Researcher: An aspartate stands out among the largely hydrophobic strands of this site on the biotin carboxyl carrier protein subunit of acetyl-CoA carboxylase, from a Bacteroidales bacterium.

The target sequence is: MEPKKFIAVDKGSMQEYCFEIDKKGEILINGQKCEVEFTHNKSGLTFIHLAGKKYIIEIVSNDQNNYELLINGNSYTFSLETPLSLEKLKKKIEEEKQSTTYLIKAPMPGTILEVNVEEEQAVNLGETTLILEAMKMENAITSEHTGTVTRVFIKKGDIISKNDPLIEIEKNTIL

The starting minibinder, 72 residues long, is: SDEELEEMLRRAQQSGDLEAFAREFMRYLEEREIEIDYDNLEDPANRVLRFFLIILVGAYLYRRERGEDDNQ

How do they meet?

Modeller: Every structure and binding outcome here is computed, and none is measured. That aspartate, target D10, forms a salt bridge with binder R50. The binder's third helix lays hydrophobic side chains across the strands, while its second helix covers target L50, A51 and K53. We compare each mutant with the parent, the best design so far.

Researcher: What do the binder swaps F51A and Y62K do?

Modeller: They are predicted to weaken binding. In helix 3, position 51 gives up target Y17, and position 62 leaves target F6 and I21 for the patch around I48 and Y55 as the binder adopts another pose. The two rings may help set its orientation.

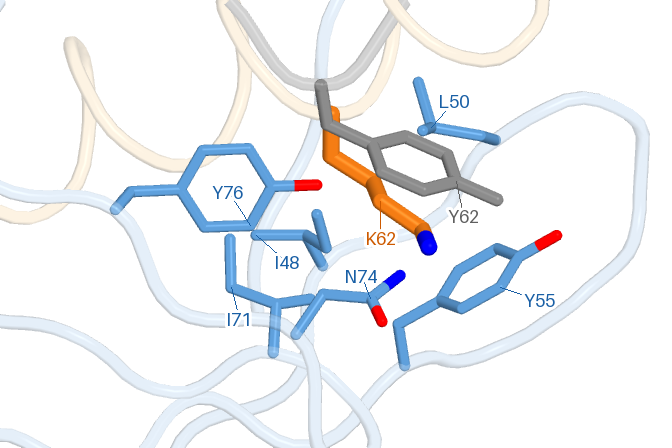
Y62K with the old binder laid onto the new pose, showing the old side chain in gray, the new in orange, and target residues including I48, L50, Y55 and I71 in blue. Each close-up shows one of several predicted models, with close polar atoms joined by dashes; the description keeps to bonds found in a majority of the models.

Researcher: And Q14E with G16D?

Modeller: Predicted affinity is essentially unchanged. Position 14 in helix 1 still hydrogen-bonds to target N30 through its backbone, which either side chain allows. Loop residue D16 settles against target Q32, which glycine only grazed. The parent stays.

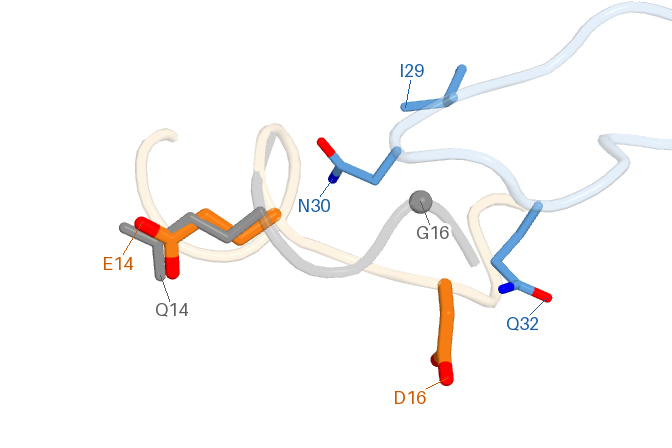
G16D and Q14E beside target I29, N30 and Q32.

Researcher: How about M26E and A59L?

Modeller: The pair is expected to hurt badly. In the parent, M26 in helix 2 rests on target K53, and A59 in helix 3 on target F19 and I27. The mutant cannot be placed reliably, so contacts do not reveal which swap is responsible.

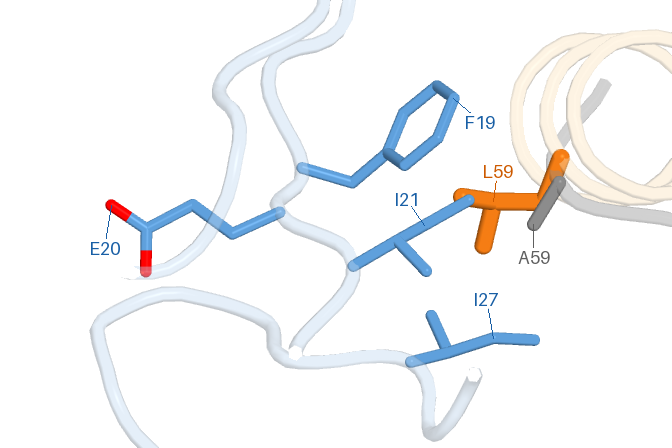
A59L laid onto the parent's pose, near target F19, I21 and I27.

Researcher: What happens with F51Y and G58E?

Modeller: Predicted affinity falls sharply, and the pose becomes uncertain. The parent's F51 lies against target Y17, while its G58 skims target F19, F78 and L80. Glutamate probably brings unwelcome bulk and charge to that oily patch, though the tyrosine could contribute.

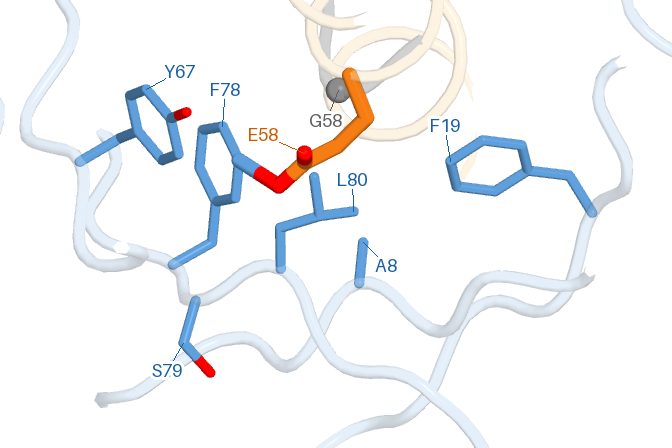
G58E with target F19, F78 and L80.

Researcher: R50P together with E65V?

Modeller: That is computed to be strongly unfavorable, with no dependable pose. The swaps remove the side chains that pair with target D10 and hydrogen-bond to target Y67. Proline may also distort helix 3.

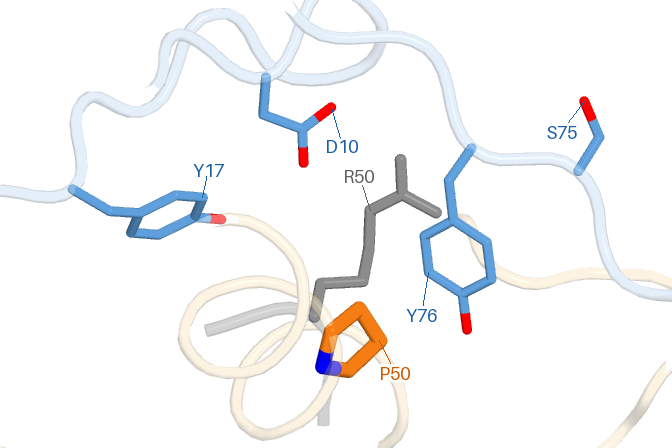
R50P laid onto the parent's pose, near target D10, Y17 and Y76.

Researcher: What of R23I and L61K?

Modeller: They are predicted to weaken binding greatly. The parent's R23 touches target A51, and its L61 nestles against target Y67 and L69. Burying lysine there could be costly, but the mutant has no trustworthy pose to confirm it.

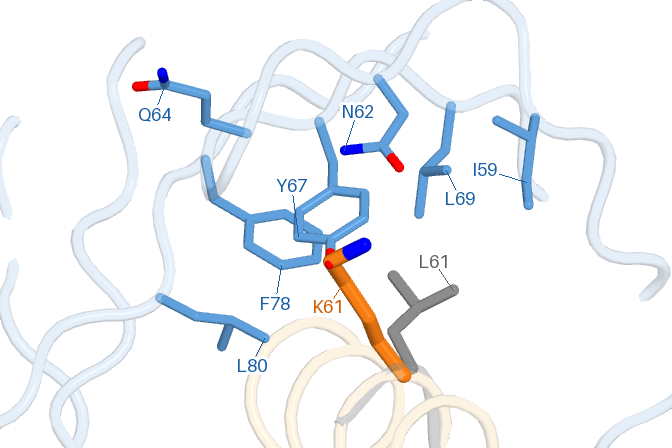
L61K laid onto the parent's pose, near target Y67, L69 and F78.

Researcher: And E19I with R64K?

Modeller: These are expected to make little difference. Position 19 trades a hydrogen bond to the target's A51 backbone for packing against target C34, and position 64 loses a glancing contact with target I59. The pose shifts, and binder M26 leaves target K53. Neither swap is kept.

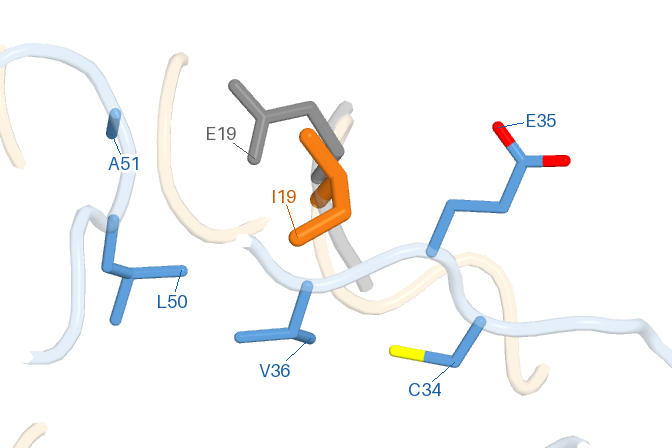
E19I beside target C34, L50 and A51.

Researcher: How do G16P and I54G fare?

Modeller: Predicted affinity decreases. Binder P16 meets target Q32, but G54 cannot fill the space isoleucine occupied against target D10, Y17, Y76 and F78. Other contacts rearrange too. Lost packing and glycine's flexibility within a helix are plausible causes, although the swaps are not separated.

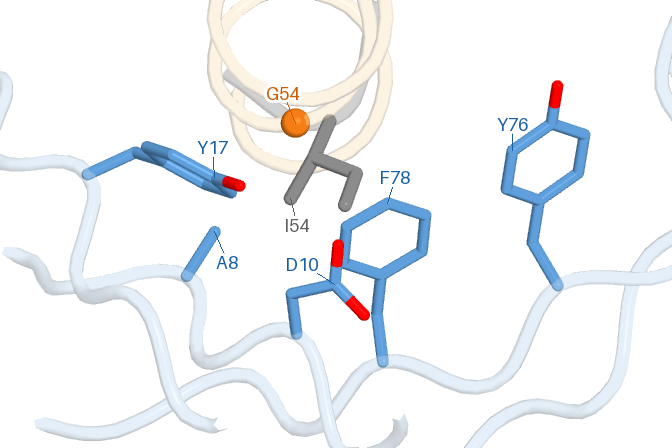
I54G among target D10, Y17, Y76 and F78.

Researcher: What about M26F and L41P?

Modeller: Together they are predicted to strengthen binding, and this mutant becomes the parent. Binder F26 keeps target K53 and adds A51, while loop residue P41 keeps target G12 and adds S13. A ring can lie along lysine's hydrocarbon stem, and proline may steady the loop. The gains apparently outweigh binder L49 losing target Y55 and binder A59 losing target F19.

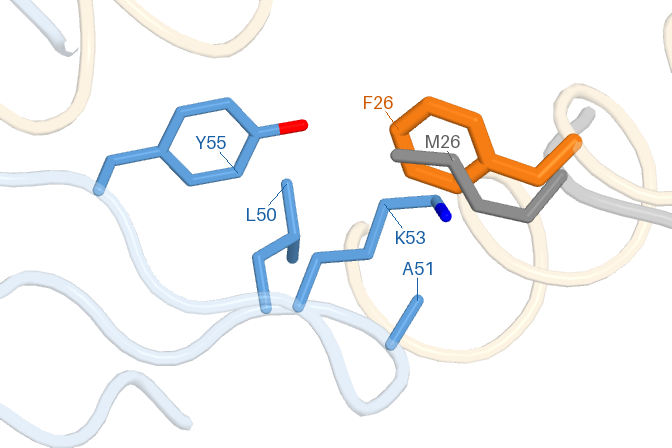
M26F beside target L50, A51, K53 and Y55.

Researcher: E42H plus E65W?

Modeller: The computed effect is about neutral, so the parent stands. Binder H42 rests on target S13, which glutamate only brushed. Binder W65 packs against target Y67 in place of a hydrogen bond, suggesting that bond is replaceable.

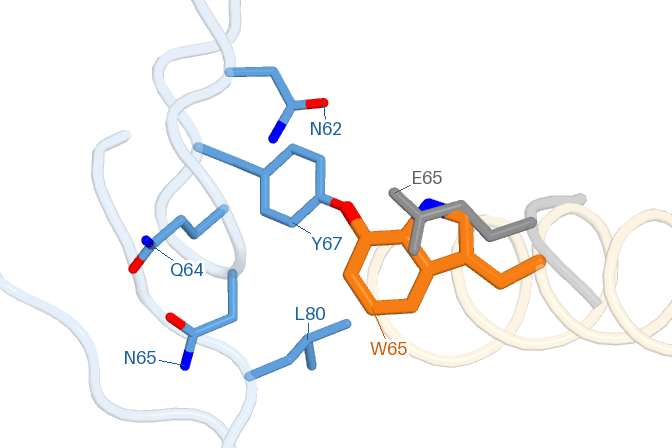
E65W near target Q64, Y67 and L80.

Researcher: And L56V with R66K?

Modeller: Predicted affinity holds roughly level, and neither is carried forward. Binder V56 keeps target V36 and I48 and exchanges L50 for F38, so this hydrophobic patch seems to accept a smaller residue. Position 66 has no lasting contact either way.

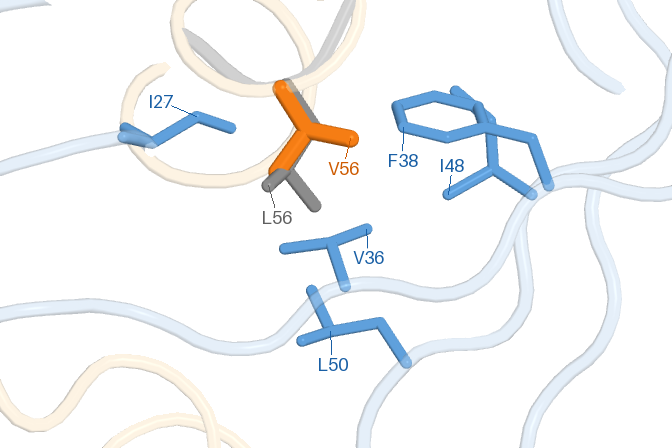
L56V among target V36, F38, I48 and L50.

Researcher: What comes of E42Q and A59I?

Modeller: They are expected to help, and both enter the parent. Binder Q42 now hydrogen-bonds to the backbone of target S13, and binder R47 gains a backbone hydrogen bond to target Q15. Where alanine reached only target I27, binder I59 also meets target F19 and V36. Better filling, loop anchoring or both could explain the gain. The earlier leucine here differed in shape and came with M26E, so it sets no simple size limit.

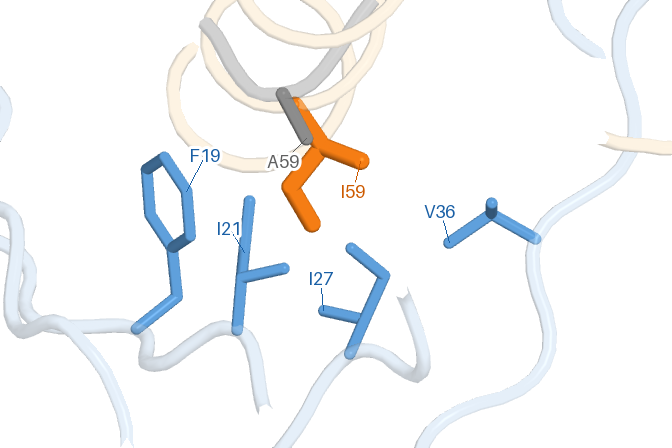
A59I with target F19, I27 and V36.

Researcher: How about E19M and Y60N?

Modeller: Predicted affinity drops steeply, and the binder sits differently. Position 19 leaves target L50 and A51 for V36. Binder Y60 lay against target F38 and T46, hydrogen-bonding to the latter, whereas N60 lands by target F19 and I29. Since an earlier mutant tolerated E19I, losing the tyrosine is the likelier cause.

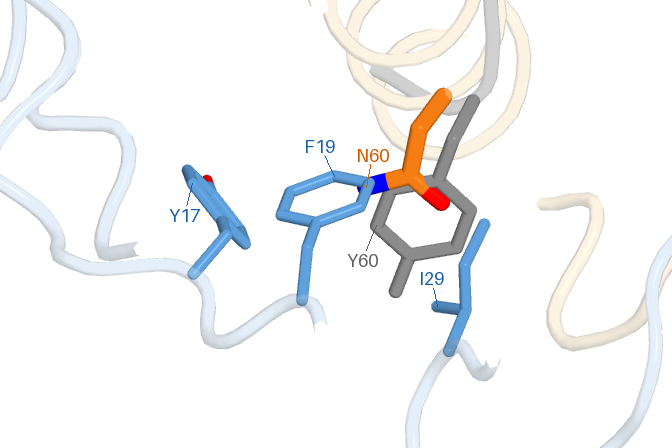
Y60N with the old binder laid onto the new pose, near target Y17, F19 and I29.

Researcher: R47T and V57W?

Modeller: This combination is computed to be highly unfavorable. Binder T47 loses arginine's hydrogen bonds to target Q15, and binder Q42 loses its bond to target S13. Binder W57 still contacts target I48, I57 and F78 but trades L69 for T46. Either the lost polar anchors or an oversized ring could be responsible.

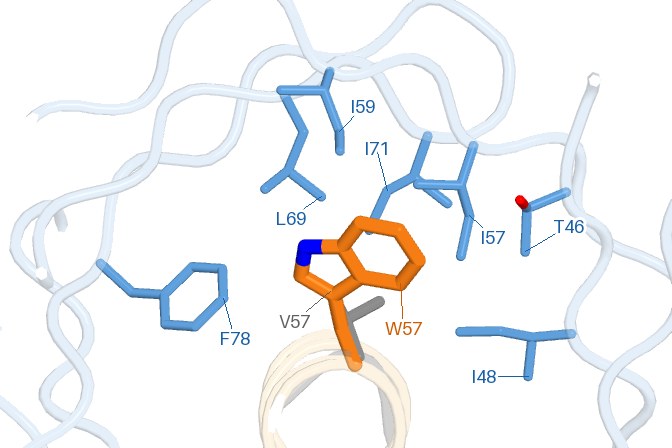
V57W among target T46, I48, I57, L69 and F78.

Researcher: What do S1G and F21A do?

Modeller: Predicted affinity increases, and both swaps are kept. Neither the binder's first residue nor position 21 in helix 2 holds a target contact, before or after. Binder S15 gains a backbone hydrogen bond to target Q32, perhaps through repacking within the binder, but direct contacts do not explain the result.

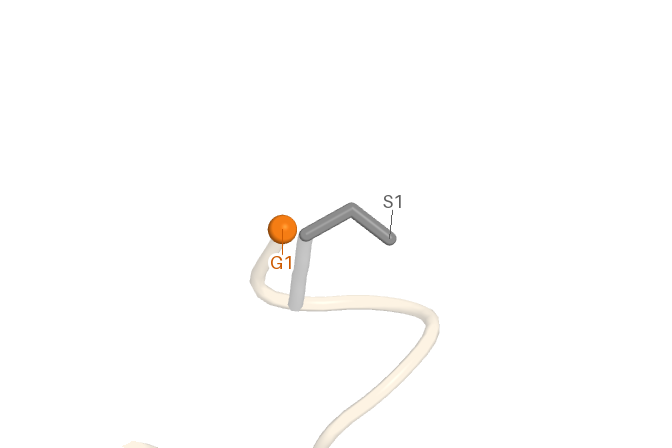
S1G, with no target residue close enough to be drawn.

Researcher: Which design is best overall?

Modeller: That last mutant, which carries S1G, F21A, M26F, L41P, E42Q and A59I. It is predicted to bind far better than the start, with a confidently modelled interface.

Its sequence is: GDEELEEMLRRAQQSGDLEAAAREFFRYLEEREIEIDYDNPQDPANRVLRFFLIILVGIYLYRRERGEDDNQ

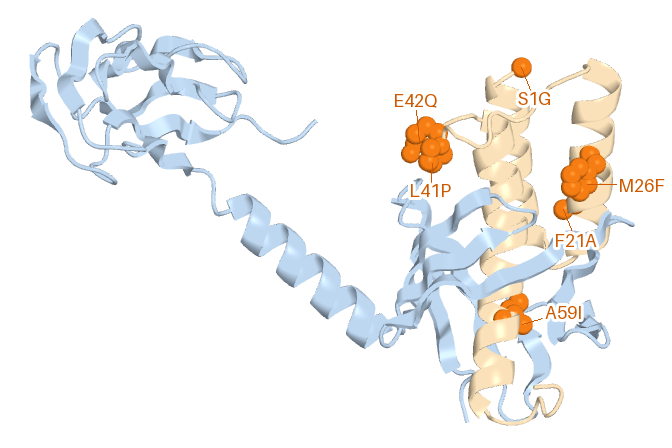
The final complex, with the target in pale blue, the binder in pale orange, and side chains that differ from the start as orange spheres.

Researcher: So what does this target want from a binder?

Modeller: The predictions favor a hydrophobic helix face spread across the target's strands, though paired swaps make each position's role an inference. On the binder, that means aliphatic side chains at 53 through 57, 59 and 61, with leucine or valine at 56, and aromatic rings at 51, 60 and 62. Around this core they favor binder F26 with P41, and polar anchors from binder Q42, R47 and R50 to target S13, Q15 and D10, respectively. Binder positions 14, 64 and 66 seem more forgiving.

They argue against charge at binder 58 or 61, proline at 50, stripping the large side chains from 54 or 60, and pairing tryptophan at 57 with the loss of R47.